Editing a minibinder against a Pseudomonas type III secretion protein

The target was a type III secretion protein from Pseudomonas.

Target sequence: MMTQMDLDSVKWLHMHARRYARSGQHQHALVYGLMANQIAPQNVEILLTLARLFDMNGDGSRALKAIEHLAVLQGLTPPLLLLKSRILWNLGQRDQARQVFGDCLALQGKARS

Starting binder sequence: MEEEEEFNFKDLPPNNPVGVVEFLLEVLKFIKGIPDIYRILIIILRLVVRLMPSEEFKEKAKKFEKGGVDEDDAEKKLEKILKKALKKAKKKK

This is the structural model for those sequences.
Amino acid sequence: MMTQMDLDSVKWLHMHARRYARSGQHQHALVYGLMANQIAPQNVEILLTLARLFDMNGDGSRALKAIEHLAVLQGLTPPLLLLKSRILWNLGQRDQARQVFGDCLALQGKARS
Amino acid sequence: MEEEEEFNFKDLPPNNPVGVVEFLLEVLKFIKGIPDIYRILIIILRLVVRLMPSEEFKEKAKKFEKGGVDEDDAEKKLEKILKKALKKAKKKK
């Protein structure tokens, strides 16, 4: 359960995580994002930020753990599948990355029909 | 004195008291000397109160929130609090 003070802290931490990421300070960005996740562990926006940060820092295994959490919370949406495929590709799991990308395209095709 | 220049925690935030306090100690080492650190120190202490509620930790959190604690003193005091919290978490295992 989150108080108003917790909500304010999460917003502040997440804002700074994104600011540090845009400036290329990926370690600072990660610290702020991880702190925000501790306060709000089910927050989708923070988990997305963390997944991108882990991927950019070369830590694809932790990026996948964040993706797994996101999938539990909201399912594997096309944007999430696209991110997952990129993470898998960067990890060298080429076959799995191709399959995940195919799943993304299949879902986008169904949404258009 | 200063041990690390880069953040050294390698997992997503843990879901157990020992792991959370260890994570917070690593955060404290990493953020030494950055601007706006006092807000982070308050957040850390509030997380400790959520994890292990006690009147001691609650009173310390309120004192930090009211301000008036010098930045260098605040970091040292919080480190001592986190080490105490770690010992408590390990005993309650």
């Amino acid at each position: 359960m989150m108080t108003q003070m917790d909500l304010d802290s999460v917003k502040w931490l997440h804002m700074h995580a994104r600011r540090y990421a845009r400036s290329g300070q990926h370690q600072h960005a990660l610290v702020y994002g991880l702190m925000a996740n501790q306060i709000a562990p089910q927050n989708v926006e923070i988990l997305l930020t963390l997944a991108r940060l882990f991927d950019m820092n070369g830590d694809g295994s932790r990026a996948l753990k964040a993706i797994e959490h996101l999938a539990v919370l909201q399912g594997l949406t096309p944007p999430l599948l696209l991110l997952k495929s990129r993470i898998l590709w960067n990890l060298g799991q080429r076959d799995q990355a191709r399959q995940v990308f195919g799943d993304c395209l299949a879902l986008q095709g169904k949404a258009r029909s | 004195m200063e041990e690390e220049e880069e953040f050294n925690f390698k997992d997503l935030p843990p879901n157990n008291p020992v792991g959370v306090v260890e994570f917070l100690l690593e955060v404290l080492k990493f953020i030494k000397g950055i601007p706006d650190i006092y807000r982070i120190l308050i957040i850390i202490l509030r997380l400790v109160v959520r994890l292990m509620p006690s009147e001691e930790f609650k009173e310390k959190a309120k004192k930090f929130e009211k301000g008036g604690v010098d930045e260098d003193d605040a970091e040292k005091k919080l480190e001592k609090i986190l080490k105490k919290a770690l010992k408590k978490a390990k005993k309650k295992k």

All structures and changes in binding described here were computed by a model, and none was measured.

The first variant changed leucine 47 to lysine in the binder's second helix, where the leucine rested against the target's Gln38 and Ile39. It was predicted to bind more weakly than the starting design. The lysine only grazed Gln38, and the binder's Lys10 and Arg50 lost hydrogen bonds to the target. A flexible, charged side chain probably made a poor partner for the nonpolar Ile39.

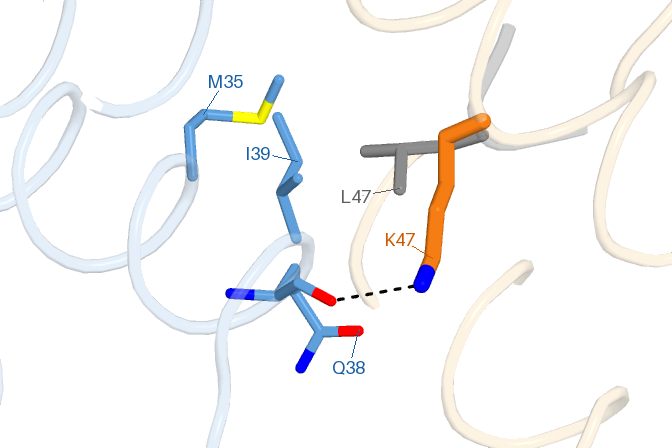
Leucine 47 (gray, old) to lysine (orange, new), with the target's Met35, Gln38 and Ile39 in blue. The close-ups each come from a single predicted structure, whose polar contacts are dashed; the text goes by what most predictions agree on, which may be fewer bonds.

One turn earlier in that helix, isoleucine 44, which lay against the target's Met35, was changed to arginine. The edit was predicted to be very harmful. The model could not place this binder with confidence, so its contacts were uncertain, but burying a charge against methionine would plausibly be costly.

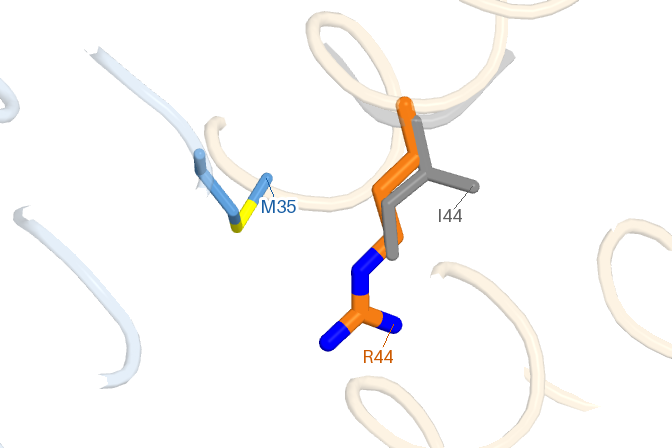
Isoleucine 44 to arginine, beside the target's Met35.

The next variant combined phenylalanine 7 to leucine with arginine 39 to glutamate. Phe7, in the binder's N-terminal loop, covered the target's Val31 and Leu34, while Arg39, in the second helix, leaned on the target's Trp12. Weaker binding was predicted for the pair. Glu39 still met Trp12, but Leu7 scarcely reached Leu34. The smaller side chain may have left that nonpolar patch poorly covered, although either edit could have been responsible.

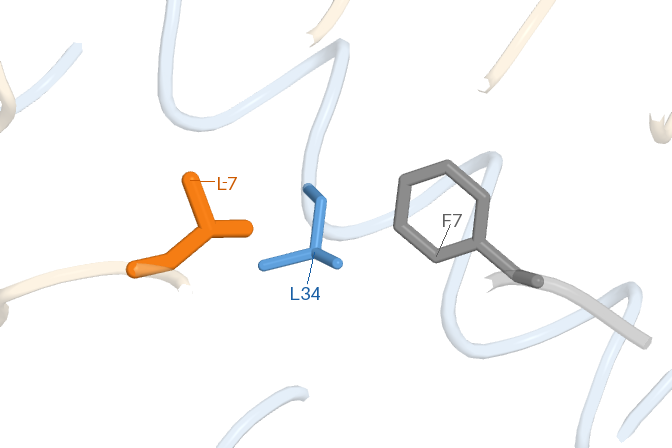
Phenylalanine 7 to leucine near the target's Leu34, with the old binder laid onto the new pose.

Arginine 46, a second-helix residue touching the target's Met5, was then changed to methionine. This variant was predicted to bind more weakly. The methionine kept that contact and also reached the target's Ile39, so lost packing was not the explanation. The positive charge may have mattered, since the target's acidic Asp6 lay nearby.

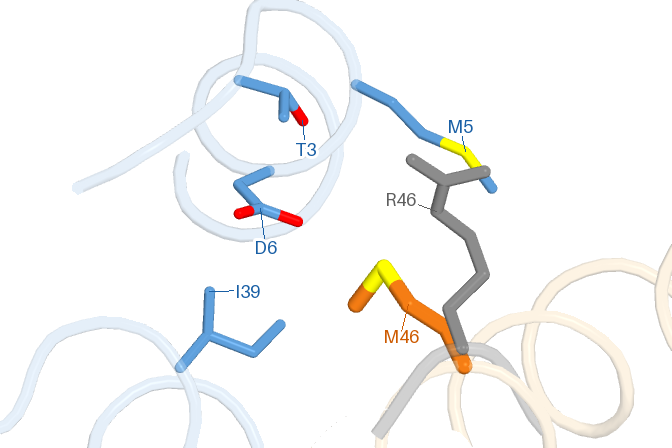
Arginine 46 to methionine, among the target's Thr3, Met5, Asp6 and Ile39.

Another edit took arginine 50 to tyrosine, further along the same helix. The arginine formed a salt bridge with the target's Asp6, and both packed against Ile39 and hydrogen bonded to its backbone. The substitution was predicted to be harmful. Tyrosine settled against the target's Met2 instead, and the binder's Lys10 lost its hydrogen bond. Packing by a neutral ring apparently could not replace arginine's polar interactions.

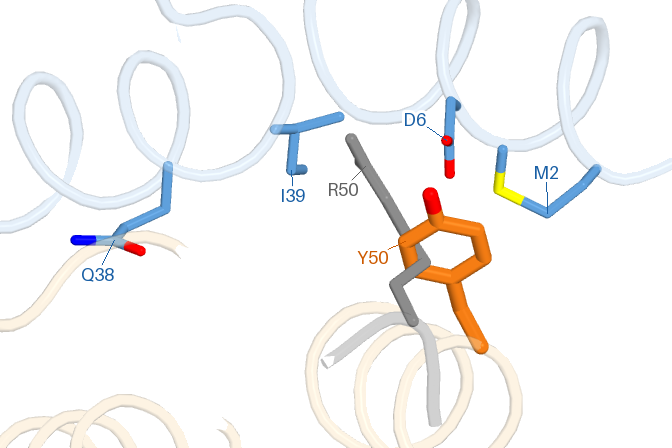
Arginine 50 to tyrosine, with the target's Met2, Asp6, Gln38 and Ile39.

Changing arginine 46 to glutamate reversed the charge of the side chain resting on the target's Met5. The prediction was for weaker binding than the running best, still the starting design. Glutamate preserved the Met5 contact, as methionine had. The two results together suggested that this position needed arginine's charge or hydrogen bonding as well as packing.

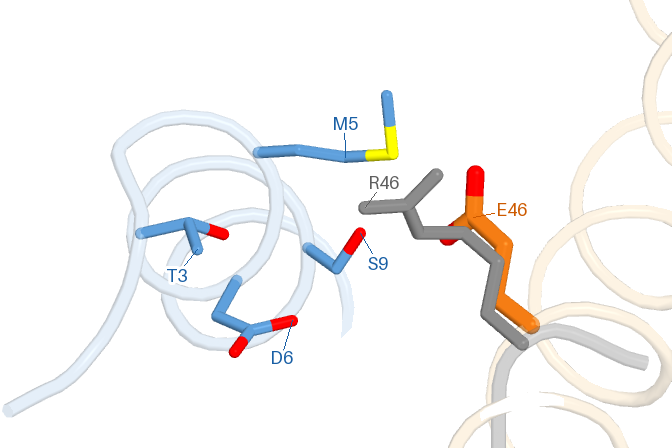
Arginine 46 to glutamate, near the target's Thr3, Met5, Asp6 and Ser9.

Asparagine 15, a binder loop residue with no lasting contact with the target, was changed to lysine. The edit was predicted to be harmless but brought no clear gain, and it was not kept. The lysine found no partner either, as might be expected for a polar residue away from the interface.

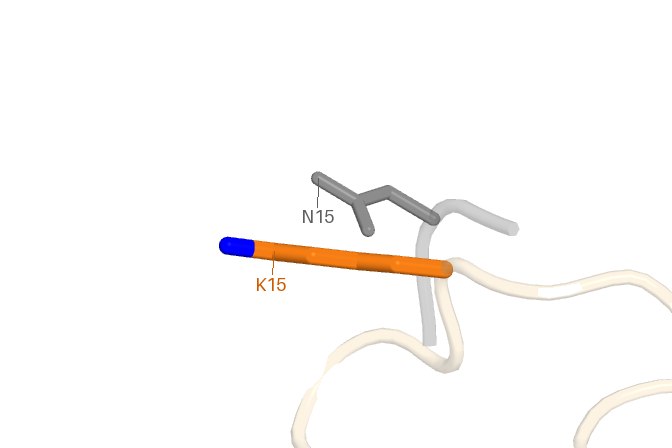
Asparagine 15 to lysine, with no target residue close enough to draw.

Phenylalanine 30 to leucine was tested together with aspartate 36 to histidine. In the binder's first helix, Phe30 spanned the target's Gln27, His28 and Val31, while Asp36, in the following loop, touched the target's Trp12. The variant was predicted to bind more weakly. His36 stayed on Trp12, but Leu30 retained only Val31, and packing by the binder's Phe7, Phe23 and Ile44 diminished. Losing the broad ring was a plausible cause, though the edits were not separated.

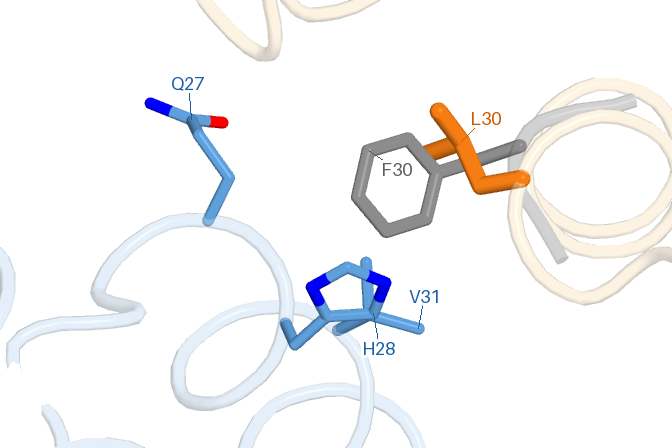
Phenylalanine 30 to leucine, facing the target's Gln27, His28 and Val31.

The edit of phenylalanine 23 to tyrosine added a hydroxyl to a first-helix ring seated on the target's Leu34, Met35 and Gln38. This variant was predicted to bind much more weakly. The tyrosine only brushed Val31, Leu34 and Met35, and the binder's Val27 lost its hold on Met35. New packing by the binder's Phe9 and Ile40 did not compensate. The largely nonpolar site probably had neither room nor a partner for the hydroxyl.

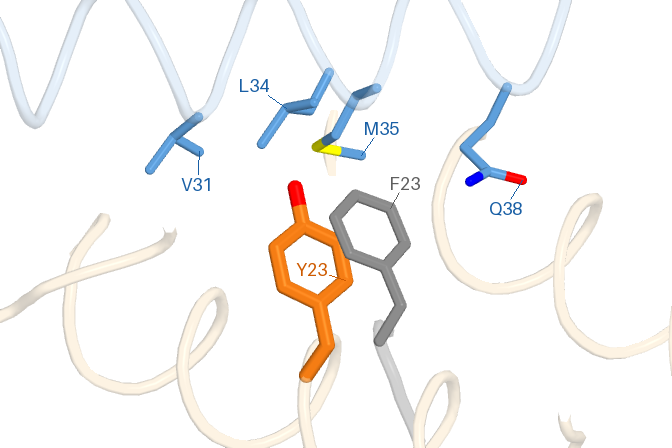
Phenylalanine 23 to tyrosine, with the target's Val31, Leu34, Met35 and Gln38.

Isoleucine 43 to alanine shortened a second-helix side chain that reached the target's Ser9, Leu13 and Met35. The model predicted this to be harmful. Alanine made only glancing contact with Ser9, Met35 and Ile39, probably leaving a gap where isoleucine had filled the nonpolar space.

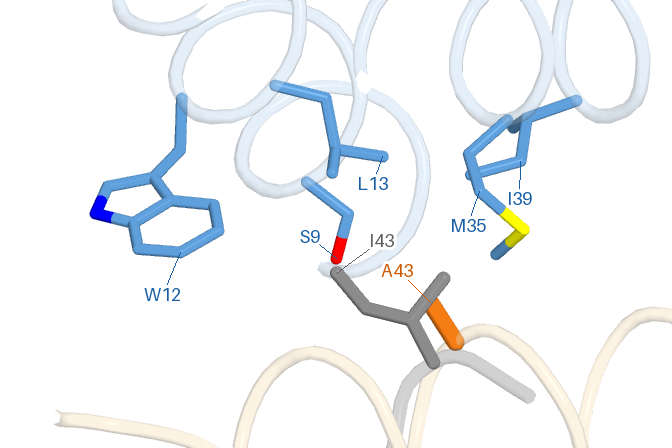
Isoleucine 43 to alanine, among the target's Ser9, Trp12, Leu13, Met35 and Ile39.

Arginine 50 to valine was paired with glutamate 65 to tyrosine. Arg50 held the target's Asp6 and Ile39, whereas Glu65, in the binder's third helix, just skimmed the target's Met5. Binding was predicted to be weaker. Val50 only grazed the target's Met1, and Tyr65 made no stable contact. The loss of arginine's polar interactions fitted the earlier result at position 50, but the edit at 65 may have contributed.

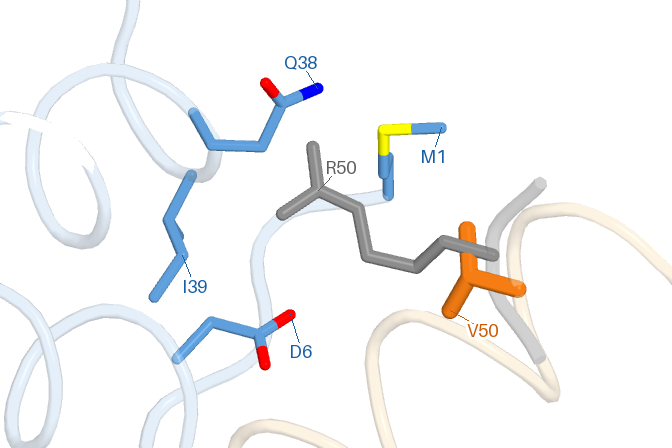
Arginine 50 to valine, with the target's Met1, Asp6, Gln38 and Ile39.

The following variant changed proline 13 to arginine and isoleucine 40 to proline. Pro13, in the N-terminal loop, touched the target's Asn37, and Ile40, near the start of the second helix, lay on the target's Trp12 and Tyr32. This design was predicted to bind more tightly and became the running best, carrying both edits forward. Pro40 kept those aromatic partners, while Arg13 lightly touched the target's Gln38. The binder's Arg46 gained a hydrogen bond to Ser9, and its Asp11 lost a salt bridge to Lys65. Proline often suits a helix's first turn and packs well on aromatic rings, but neither edit could be credited alone.

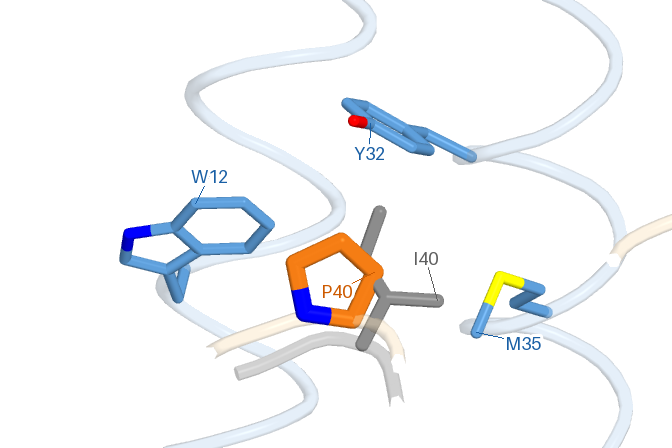
Isoleucine 40 to proline, beside the target's Trp12, Tyr32 and Met35.

On this new background, phenylalanine 9 to methionine was combined with arginine 50 to glutamine. Phe9, in the loop, had no steady partner on the target, while Arg50 still packed against Ile39 and bonded to its backbone. The combination was predicted to be very harmful. Met9 reached the target's Pro41 and His69, but Gln50 lost touch with the target, and the binder's Arg46 traded Ser9 for a salt bridge to Asp6. Glutamine may have been too short to stand in for arginine, though the loop edit could also have been costly.

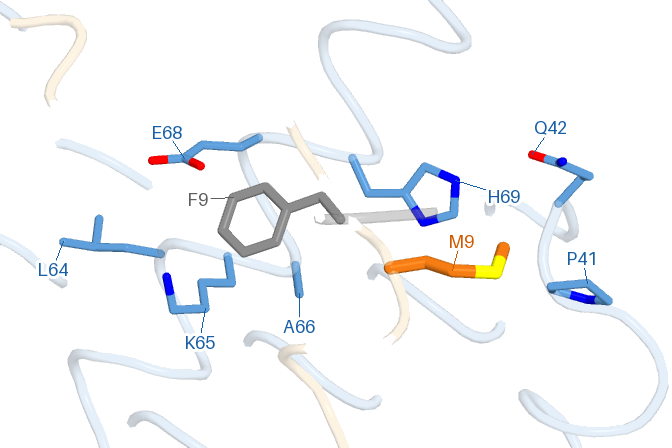
Phenylalanine 9 to methionine, with nearby target residues including Pro41, Lys65 and His69.

Lysine 10, a loop residue with no persistent target contact in the running best, was changed to isoleucine. Much weaker binding was predicted. The isoleucine packed against the target's Phe54, but the binder's Leu12 came away from the target's Lys65 and Ala66. A side chain branched close to the backbone may have reshaped the loop, so that a new contact came at a neighbor's expense.

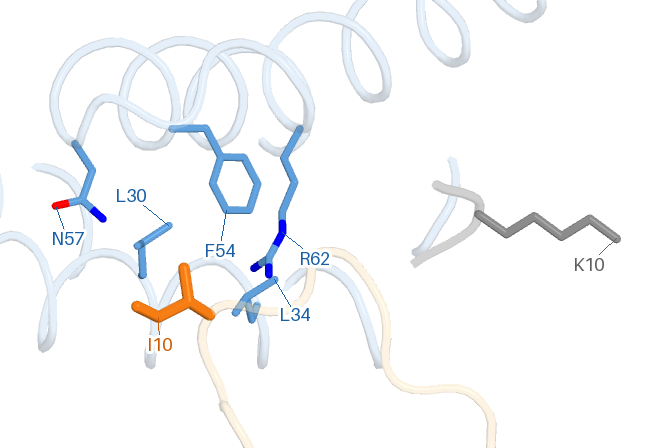
Lysine 10 to isoleucine near the target's Leu34, Phe54 and Arg62, with the old binder laid onto the new pose.

Arginine 39 to glutamate was then tried alone, at the position leaning on the target's Trp12. It was predicted to be harmful. Glutamate still touched the ring, while elsewhere the binder's Glu6 gained contact with Gln27 and its Leu12 left Lys65. A positive side chain probably suited both the electron-rich tryptophan and the target's nearby Asp8 better than a negative one. This edit might therefore have contributed to the earlier predicted loss alongside Leu7.

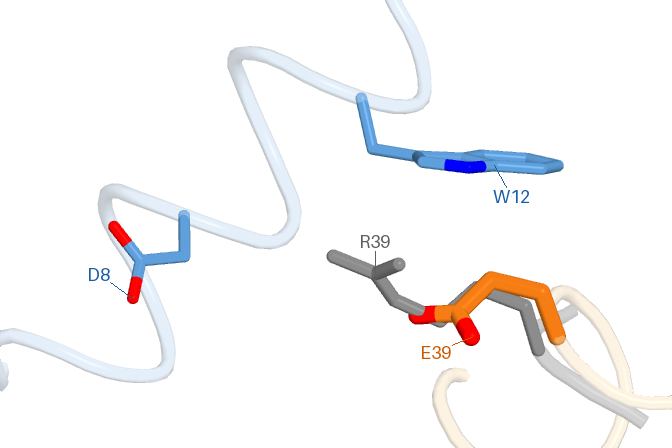
Arginine 39 to glutamate, with the target's Asp8 and Trp12.

Another variant joined lysine 10 to threonine with arginine 50 to tryptophan. Lys10 lacked a steady partner, and Arg50 was engaged with the target's Ile39. The resulting binder was predicted to bind far more weakly. Thr10 made only slight contact with the target's Lys65, as did Trp50 with Met1. Threonine branches near the backbone like isoleucine, and tryptophan did not reproduce arginine's hydrogen bond, so either edit could have mattered.

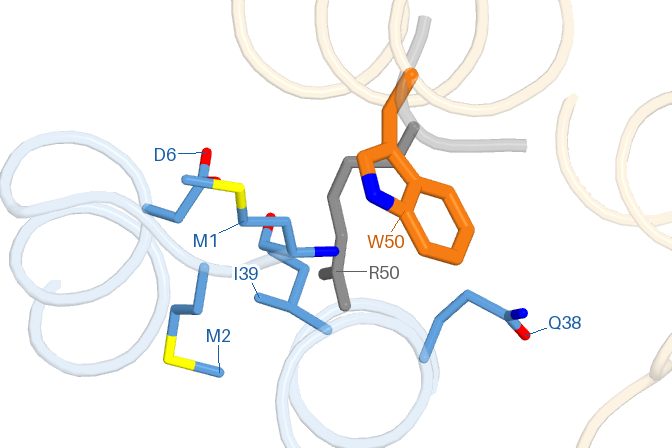
Arginine 50 to tryptophan, with the target's Met1, Met2, Asp6, Gln38 and Ile39.

Leucine 12 to phenylalanine and isoleucine 44 to phenylalanine enlarged two nonpolar side chains at once. Leu12, in the loop, sat against the target's Phe54, Lys65 and Ala66, and Ile44 against its Met35. Together the edits were predicted to be very harmful. Phe12 kept its partners and added Leu34, but Phe44 scarcely touched Met35. The binder's Ile43 also lost Met35, and its Leu47 shifted there from Ile39. This pattern suggested crowding around the methionine, without clearing the edit at 12.

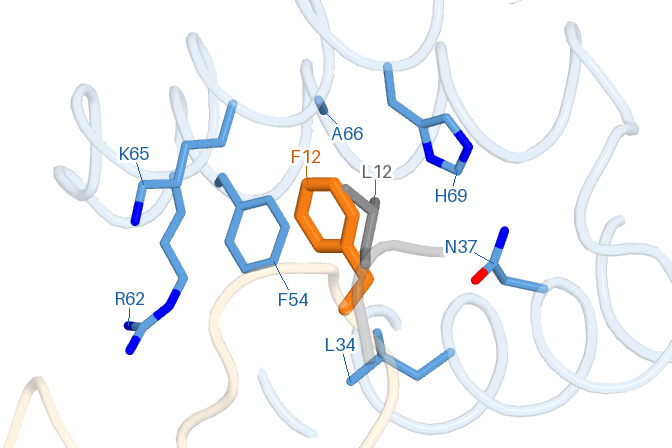
Leucine 12 to phenylalanine, with nearby target residues including Leu34, Phe54, Lys65 and Ala66.

Asparagine 8, a loop residue with no steady hold on the target, was changed to lysine. The variant was predicted to bind more tightly and became the running best. Lys8 made no stable contact either. The binder's Arg13 gained a hydrogen bond to the backbone of the target's Gln38, while its Phe23 and Leu47 stopped packing on that residue. The contacts did not clearly explain the gain, which may have arisen indirectly through the loop's shape.

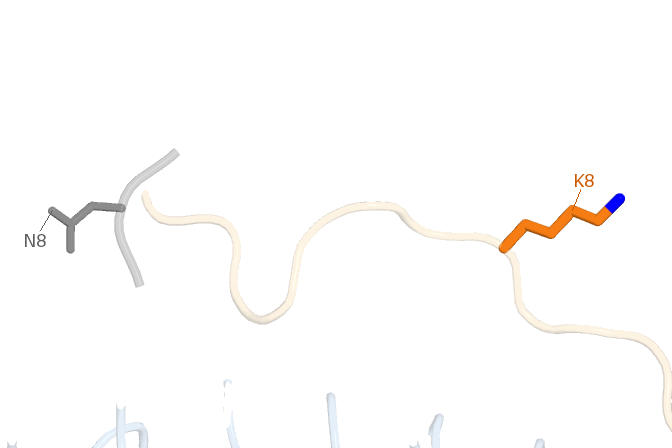
Asparagine 8 to lysine, with the old binder laid onto the new pose and no target residue close enough to draw.

The best design overall carried asparagine 8 to lysine, proline 13 to arginine and isoleucine 40 to proline. It was predicted to bind much more tightly than the starting design, with a confidently modelled interface.

Final binder sequence: MEEEEEFKFKDLRPNNPVGVVEFLLEVLKFIKGIPDIYRPLIIILRLVVRLMPSEEFKEKAKKFEKGGVDEDDAEKKLEKILKKALKKAKKKK

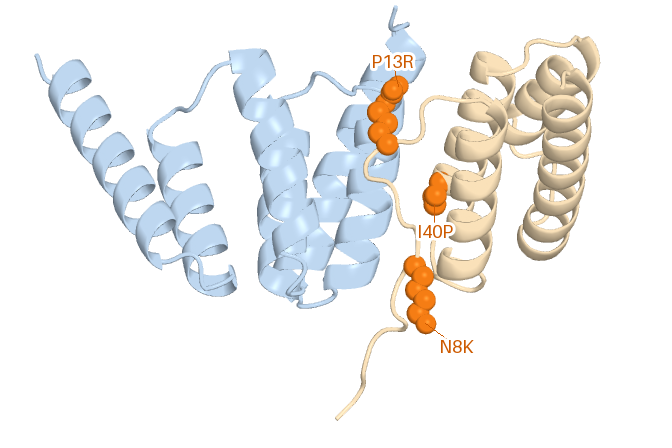
The final complex, with the target pale blue, the binder pale orange and the side chains that differ from the start as orange spheres.

The predictions favored close nonpolar packing over the target's Val31, Leu34 and Met35, supplied by the binder's Phe7, Phe23, Val27, Phe30, Ile43 and Ile44, with Leu47 on the target's Ile39. Around this core they favored the binder's Arg39 and Pro40 against Trp12, Arg46 beside Met5 and Ser9, and Arg50 reaching Asp6 and the backbone of Ile39. In the binder's loop they favored Lys8 and Lys10, with Leu12 on the target's Phe54 and Arg13 bonding to the backbone of Asn37 and Gln38. The binder's Glu4 also bonded around the target's His26 to His28, though it was never edited.

The predictions disfavored charge at binder positions 44 and 47, a hydroxyl at 23, a small side chain at 43, isoleucine at 10, and every tested replacement of the arginines at 39, 46 and 50. Less certainly, because the edits came in pairs, they argued against shrinking the rings at 7 and 30 or enlarging the side chain at 44.